The target is the UPF0178 protein SAMN04488099_10371 from Alkalibacterium, and the sequence shown may be one domain of it.

Target sequence: MKILVDADACPKKETIIAEAQNYQIEVLLVSSISHYSTKELPDGIERIWVDKGCDQADFKIMKLAYPNDIVVTQDYGLASMLLPKRCRVLHHEGYEYTERIIQKLVDGRHISAAMRRSNMNKSRVKSLNPFADEQQYAFDDLLRQVIDEQLDETERVEN

The binder is a nanobody, numbered sequentially along its chain rather than by an antibody scheme.

Starting sequence: QVQLQESGGGLVQAGGSLRLSCTVSGRNFGLGAMGWFRQAAGKGREFVAAMYWLAGKTYHTDSVKGRFTISKDSAKNTMYLQMNSLKPEDTAVYYCAHAPYTRRGFGDSKYDNWGQGTQVTVSS

Backbone model:
Amino acid sequence: MKILVDADACPKKETIIAEAQNYQIEVLLVSSISHYSTKELPDGIERIWVDKGCDQADFKIMKLAYPNDIVVTQDYGLASMLLPKRCRVLHHEGYEYTERIIQKLVDGRHISAAMRRSNMNKSRVKSLNPFADEQQYAFDDLLRQVIDEQLDETERVEN
Amino acid sequence: QVQLQESGGGLVQAGGSLRLSCTVSGRNFGLGAMGWFRQAAGKGREFVAAMYWLAGKTYHTDSVKGRFTISKDSAKNTMYLQMNSLKPEDTAVYYCAHAPYTRRGFGDSKYDNWGQGTQVTVSS
Repeated sequence: MKILVDADACPKKETIIAEAQNYQIEVLLVSSISHYSTKELPDGIERIWVDKGCDQADFKIMKLAYPNDIVVTQDYGLASMLLPKRCRVLHHEGYEYTERIIQKLVDGRHISAAMRRSNMNKSRVKSLNPFADEQQYAFDDLLRQVIDEQLDETERVEN
Repeated sequence: QVQLQESGGGLVQAGGSLRLSCTVSGRNFGLGAMGWFRQAAGKGREFVAAMYWLAGKTYHTDSVKGRFTISKDSAKNTMYLQMNSLKPEDTAVYYCAHAPYTRRGFGDSKYDNWGQGTQVTVSS
């Protein structure tokens, strides 16, 4: 079990690294080559570089993600593809993507696309907040809880 | 902080069904685990079922597996225990509980917030 991070858009990288080190969990930071750095990373933390361009990080994360992995991203399109793979997908603002939340986003995008076609102006369509009705947690609390749950997948329940 | 209230207990004949409810409130009750325990007269409290609130993943002790189902309604902040094919041996006070930490199993010592309990009596 590992954590994959859409790193260019994630402001919580230091939190993720610290928690992963405490749990001895591997982290893959997926970043665009345009942000290339030779900065040394702690043991168990690896940077994966992708070419510039739309969706390159998303495609790489999809290839690297296995069942029970944790993915941190703000991209709900990526989240919608990862949930069927049995990944846990977190937003850095302290939310978890679920099938219900993805359905809200799909419904909202359909409505927004129809409105854009009728209005001919994409800038007037606001994004829906799919987390409006969801409990927000501190990101570190949420991350620890999800890590605990995913590690418990490999342990038997005590009788 | 986390507050729990059970309801839905009562008297039922063997082979019957009951659904227990646990309403939960408090900050961060969705972190950790929710559980159902029971205590028969003269016995210790035993684990029945548990769930992770976030993932909805569930666990049941072997003696109730296939007969009892734990579930939730997130909109109502309510956990349920659906009890089918009830036996006289299921007679107990049933408790819901919350544990802030789940990595070391589901033993009752991990749970630090408890409801007051609801009696379930199964007559033969």

The site centers on an acid-rich helical stretch of the target that includes D141, Q145, D148, E149, D152, E153 and E155. Y137 and R156 lie in flanking loops, and R88 and E96 on nearby strands. All structures and binding effects described here are computed, not measured.

In the starting design, the binder's L31 in CDR1 and L54 in CDR2 both rest against the target's Y137 and Q145, and the backbone of G32 hydrogen-bonds to Q145. Also in CDR2, Y52 lies against E149 and hydrogen-bonds to D152, while K57 forms a salt bridge with E153. From CDR3, R103 lies along D148 and L151 and pairs with E155. Each step edits the best design so far and is compared with it. Edited residues always belong to the binder.

What does Y101P do in CDR3, where the tyrosine only grazes the target's D148? The edit is expected to hurt, and the model can no longer place the binder with confidence. So light a contact hardly explains this. More likely, proline, which restricts the backbone and lacks an amide hydrogen, disturbs the shape of the loop.

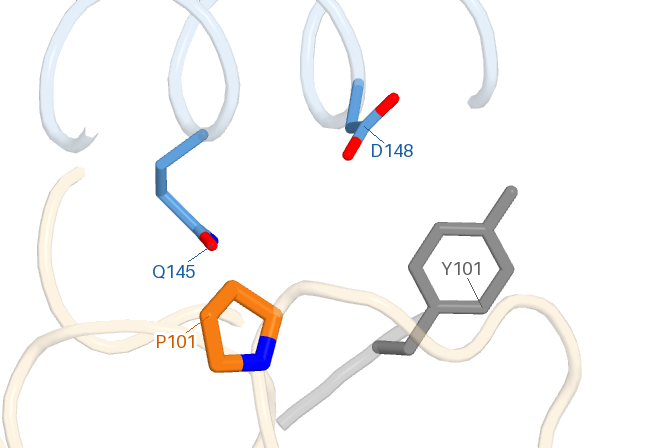
Y101P is shown near Q145 and D148, with the old side chain in gray, the new one in orange and the target's residues in blue. Each close-up shows one of several predicted models, with close polar atoms joined by dashes; a bond that most other predictions lack is treated as absent in the text.

How does L31I fare, given that this CDR1 leucine sits against the target's Y137 and Q145? By the model, the variant is less likely to bind, and its position on the target becomes uncertain. Isoleucine is just as large and hydrophobic but branches closer to the backbone, which suggests that this spot depends on leucine's particular shape.

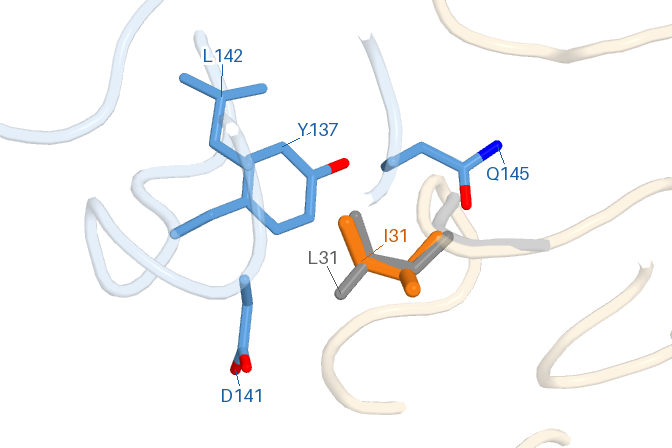
L31I is shown with the target's Y137, D141, L142 and Q145.

What follows from R104T, which replaces a CDR3 arginine in faint contact with the target's E158? Predicted binding stays about the same, and the edit is not kept. The threonine brushes E155 instead. Even beside an acidic surface, this arginine's charge seems to contribute little at this stage.

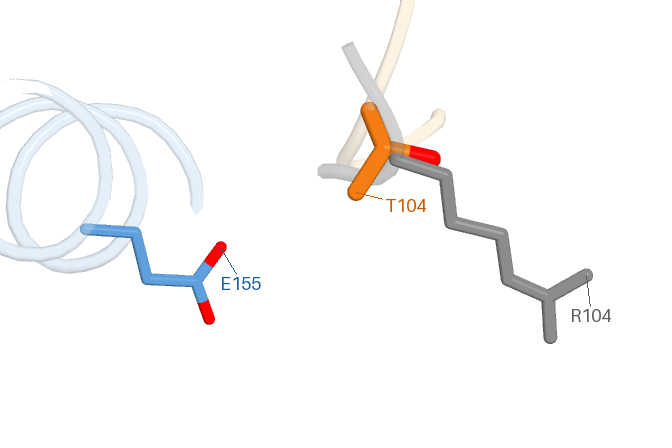
R104T is shown beside the target's E155.

In CDR1, N28 makes only glancing contact with the target's Y137 and D141, so what is the effect of N28H? It is computed to be unfavorable, and no reliable binding arrangement emerges. The original contacts are too slight to explain why.

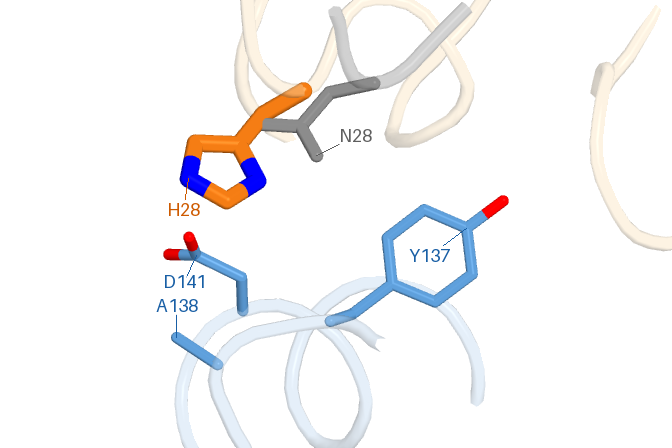
N28H is shown with the target's Y137, A138 and D141.

What happens with G32V, at the CDR1 glycine whose backbone hydrogen-bonds to the target's Q145? The edit is expected to reduce affinity sharply, and the model finds no convincing way to dock the variant. Glycine takes up almost no room and permits backbone angles that valine resists. A branched side chain probably crowds the interface or bends the loop away from Q145.

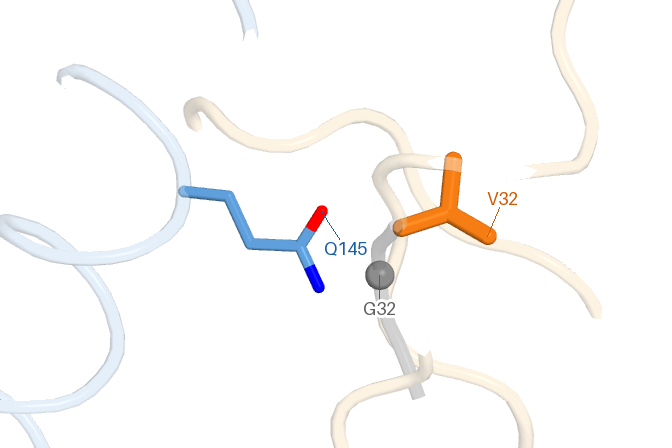
G32V is shown next to the target's Q145.

L31 rests on the target's Y137 and Q145, while in CDR3 F106 rests on V157 and K110 has no lasting contact: what does L31H+F106Y+K110H do? The modelled interface deteriorates, leaving the binder's placement in doubt. A polar ring may be a poor substitute for leucine at 31, but the three edits cannot be judged separately.

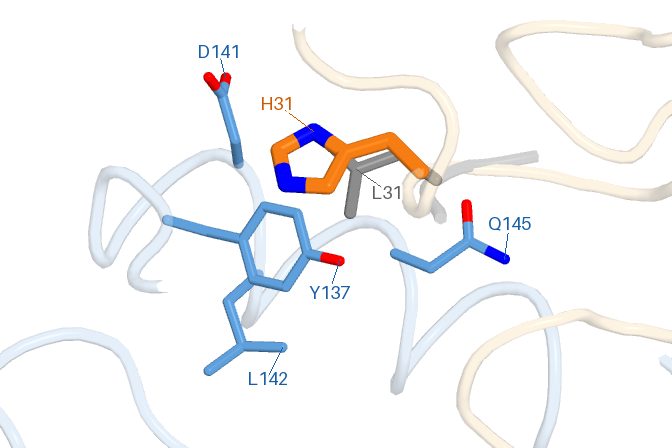
L31H is shown with the target's Y137, D141, L142 and Q145, with the variant laid onto the earlier design's pose.

How about N28K+L54I+F106Q, where N28 skims the target's Y137 and D141, L54 lies against Y137 and Q145, and F106 against V157? This variant is much less likely to bind, by the model, which settles on no dependable complex. Reshaping one hydrophobic contact while making another polar could be costly, though the lysine may contribute too.

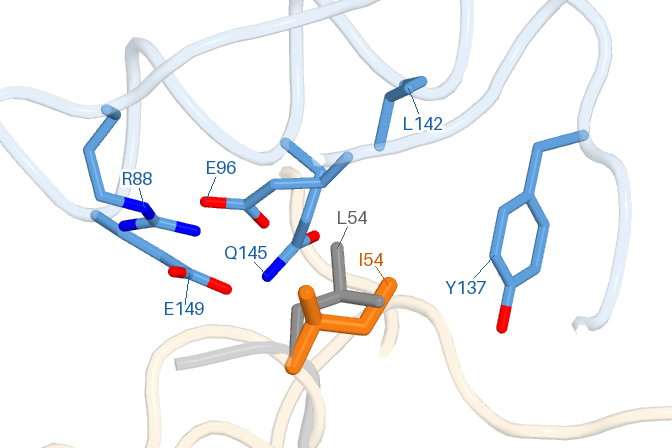
L54I is shown among the target's Y137, L142, Q145 and E149, with the variant superimposed on the earlier design's pose.

What comes of Y52R+G105N+F106S, when Y52 contacts the target's E149 and hydrogen-bonds to D152, G105 in CDR3 just reaches E158, and F106 meets V157? The combination is expected to hurt, and no trustworthy docking results. Arginine might seem a natural partner for these acids, but the variant gives up two aromatic contacts and a flexible glycine. Any of those losses could be responsible.

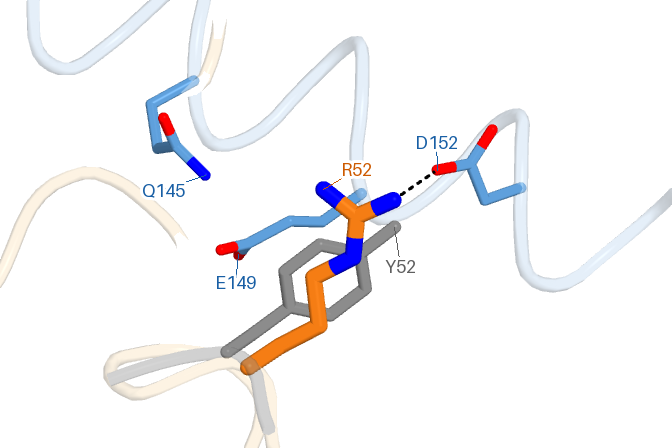
Y52R is shown with the target's Q145, E149 and D152.

What does L31Y do, putting an aromatic ring where leucine meets the target's Y137 and Q145? It is computed to be strongly unfavorable, and the model cannot seat the binder reliably. Tyrosine is probably too bulky here. Together with the isoleucine and histidine variants, this points to a close fit around leucine.

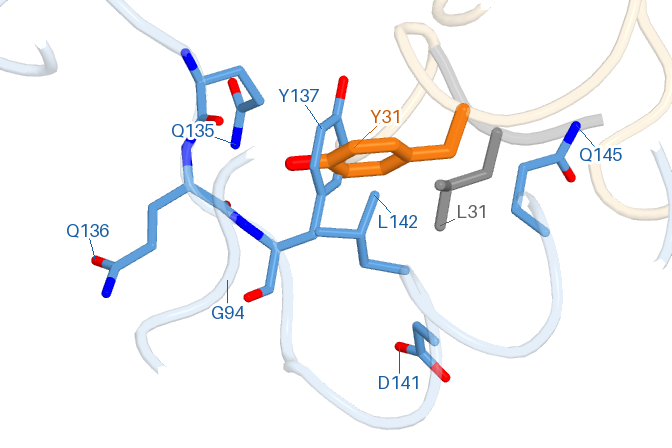
L31Y is shown near the target's Y137, D141, L142 and Q145, with the variant overlaid on the earlier design's pose.

Y52 engages the target's E149 and D152, L54 lies on Y137 and Q145, and R104 grazes E158: how does Y52L+L54M+R104F turn out? The modelled interface deteriorates badly, with no well-defined bound position. Since R104 tolerated threonine, suspicion falls on the CDR2 edits, which remove the hydroxyl that bonds to D152 and alter the packing on Y137. Phenylalanine at 104 is untested alone, however, and cannot be ruled out.

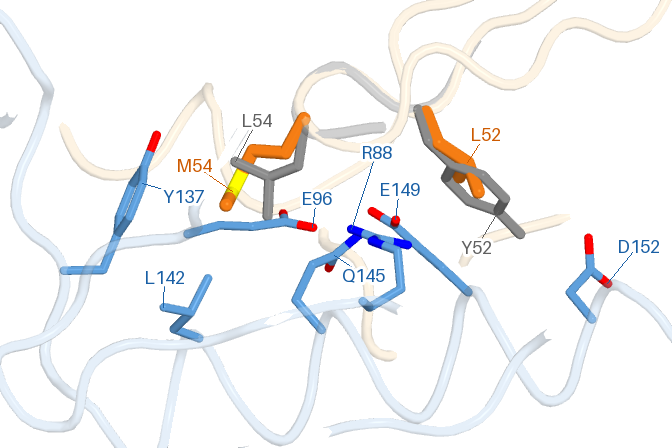
L54M and Y52L are shown with the target's Y137, Q145, E149 and D152, with the variant placed on the earlier design's pose.

What is the effect of M34L, at a CDR1 position with no consistent contact with the target? The edit is expected to enhance affinity and is carried forward. The leucine stays clear of the target too, so contacts do not explain the gain. This position usually faces a nanobody's core, where leucine may better support the loop bearing L31 and G32.

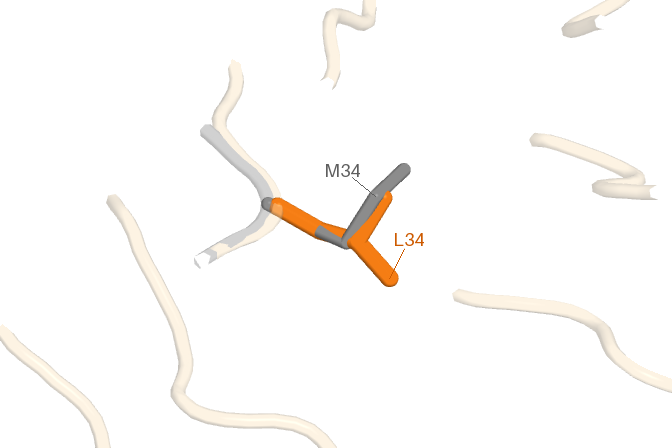
M34L is shown with no target residue close enough to be drawn.

With L34 in place, how does K57S fare, given that this CDR2 lysine lies against the target's E153 and forms a salt bridge with it? The variant is more likely to bind, by the model, and becomes the best design so far. The serine only brushes E153, while the binder's A55 now rests on E149 and R103 loses its packing against L151. An exposed salt bridge is often worth little, and the shorter side chain may let CDR2 settle closer to the helix.

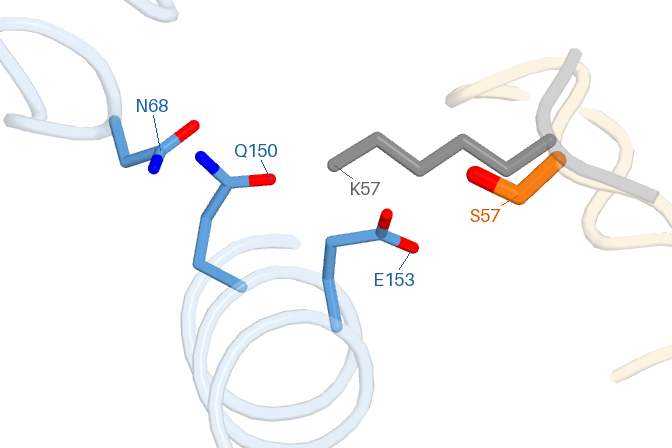
K57S is shown with the target's N68, Q150 and E153.

What happens with Y52S, now that the tyrosine lies against both E149 and D152 of the target and still hydrogen-bonds to D152? The edit is expected to hurt severely, and the predicted complex becomes unreliable. Serine keeps a hydroxyl but lacks the ring's reach and packing surface. This single edit suggests that the tyrosine itself matters, in keeping with the variants that carried arginine or leucine here.

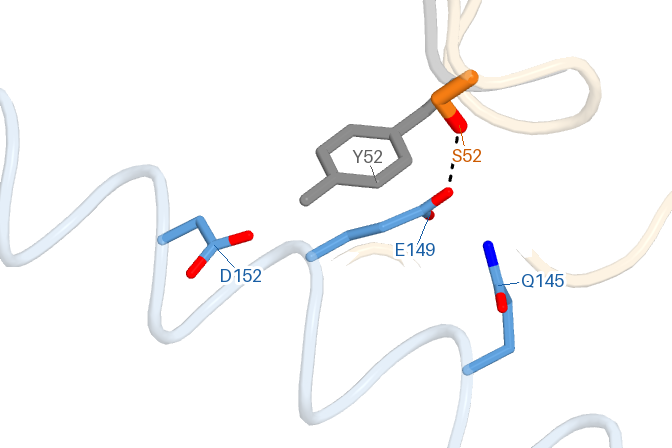
Y52S is shown with the target's Q145, E149 and D152.

What does L31Y+Y52R+A55R do, when L31 rests on the target's Y137, D141 and Q145, Y52 on E149 and D152, and A55 in CDR2 on E149? The set is expected to reduce affinity greatly, and the model offers no credible placement. The added positive charge evidently does not make up for replacing L31 and Y52. Because L31Y alone was already very damaging in the model, little can be concluded about A55R.

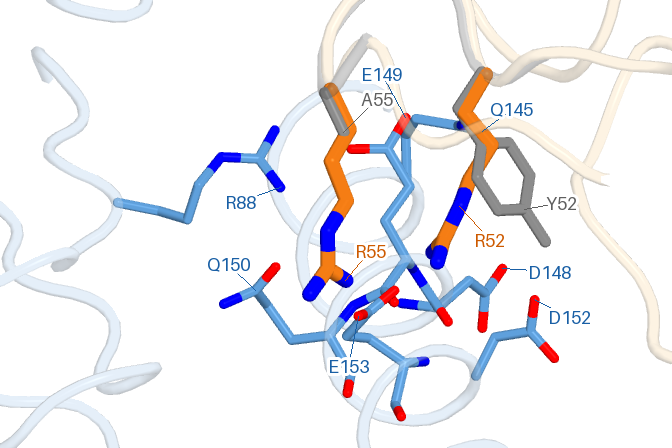
A55R and Y52R are shown near the target's R88, E149, D152 and E153, with the variant laid onto the earlier design's pose.

And what about A55S, at the alanine that sits against the target's E149? The modelled interface improves, and the edit joins M34L and K57S. S55 hydrogen-bonds to E149 through both its side chain and its backbone. Elsewhere, the salt bridge to the target's E155 passes from the binder's R104 to R103. Serine probably suits this spot because it gives the carboxylate a partner while adding very little bulk.

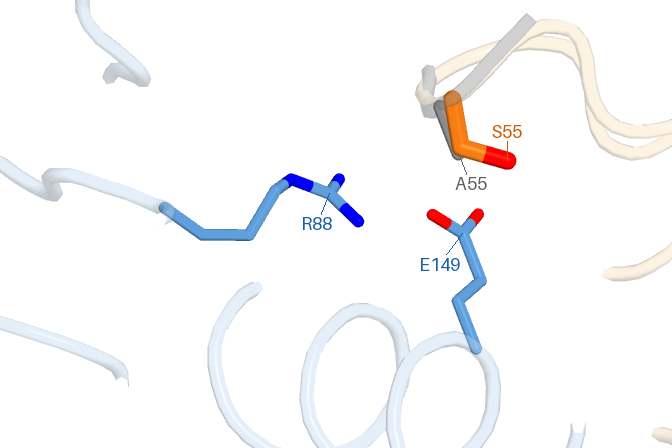
A55S is shown with the target's R88 and E149.

How does G105R fare, at a CDR3 glycine that now has no steady partner on the target? Computed binding is essentially unchanged, so the edit is set aside. The arginine finds no partner either, which suggests that extra positive charge alone does little here.

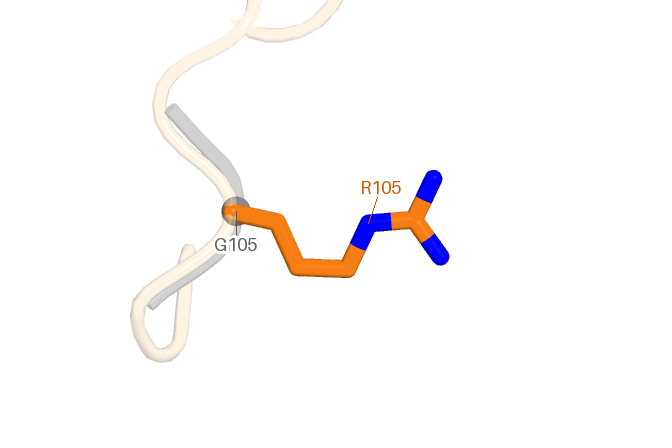
G105R is shown with no target residue near enough to appear.

Y101 now lies against the target's D148 and hydrogen-bonds to it, while G105 and G107, also in CDR3, make no lasting contact: what follows from Y101R+G105R+G107S? The combination is expected to help, and all three edits are kept. The contacts do not explain this. R101 gives up the bond to D148 and sits near the target's like-charged R144, R105 and S107 stay off the target, and the binder's N28 loses its packing on Y137. A change in CDR3's shape or overall charge may be responsible. G105R made no difference alone, and neither of the other edits is isolated, so the credit belongs to the set.

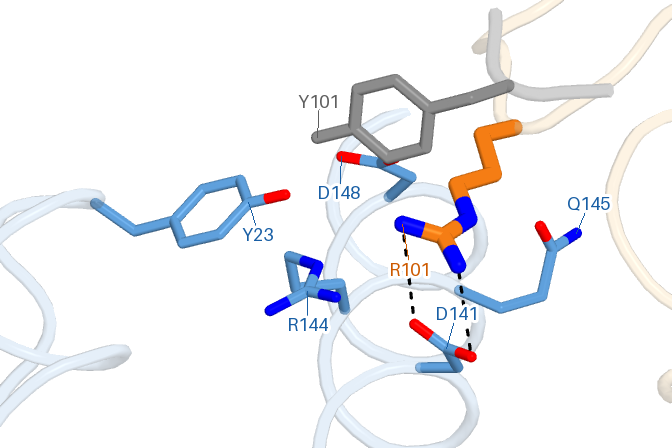
Y101R is shown with the target's D141, R144, Q145 and D148.

The best design overall is therefore M34L+A55S+K57S+Y101R+G105R+G107S. By the model, it is far more likely to bind than the starting design, and its interface is predicted with confidence.

Final sequence: QVQLQESGGGLVQAGGSLRLSCTVSGRNFGLGALGWFRQAAGKGREFVAAMYWLSGSTYHTDSVKGRFTISKDSAKNTMYLQMNSLKPEDTAVYYCAHAPRTRRRFSDSKYDNWGQGTQVTVSS

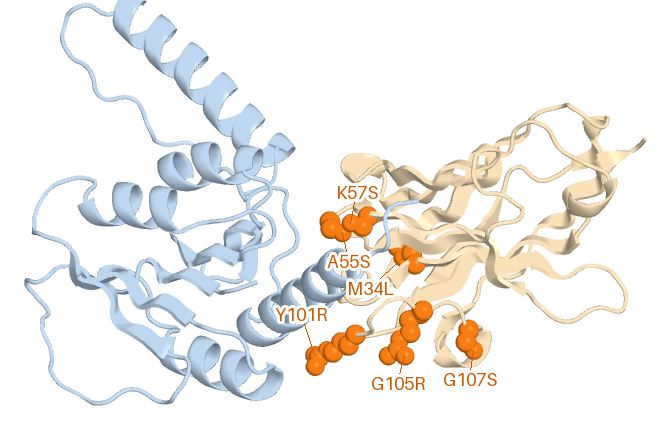
The whole final complex is shown with the target in pale blue, the binder in pale orange and the side chains that differ from the start as orange spheres.

For this target, the predictions favor a close fit around Y137 and Q145, provided by leucine at binder position 31 and a glycine at 32 whose backbone bonds to Q145. Leucine at 54 shares this patch, though it is only ever changed alongside other residues. Along the acidic helix, they favor tyrosine at 52 to cover E149 and bond to D152, serine at 55 to bond to E149, and serine over lysine at 57. Behind the interface, leucine is preferred to methionine at 34.

In the final model, the binder's R103 lies along D148, L151 and D152 and forms salt bridges with D152 and E155. The backbone of R104 bonds to D152, although its charge sits near the target's R156, which the binder's T58 and Y59 also engage. Positions 103, 58 and 59 are never edited, so their importance is inferred from contacts alone. R101, R105 and S107 are supported only as a group.

The predictions argue against reshaping or enlarging L31, putting valine at 32, removing the ring at 52, and introducing proline at 101 or histidine at 28. They also caution against relying on positive charge simply because the site is acidic: well-fitted side chains and well-placed hydrogen bonds appear to be the surer guide.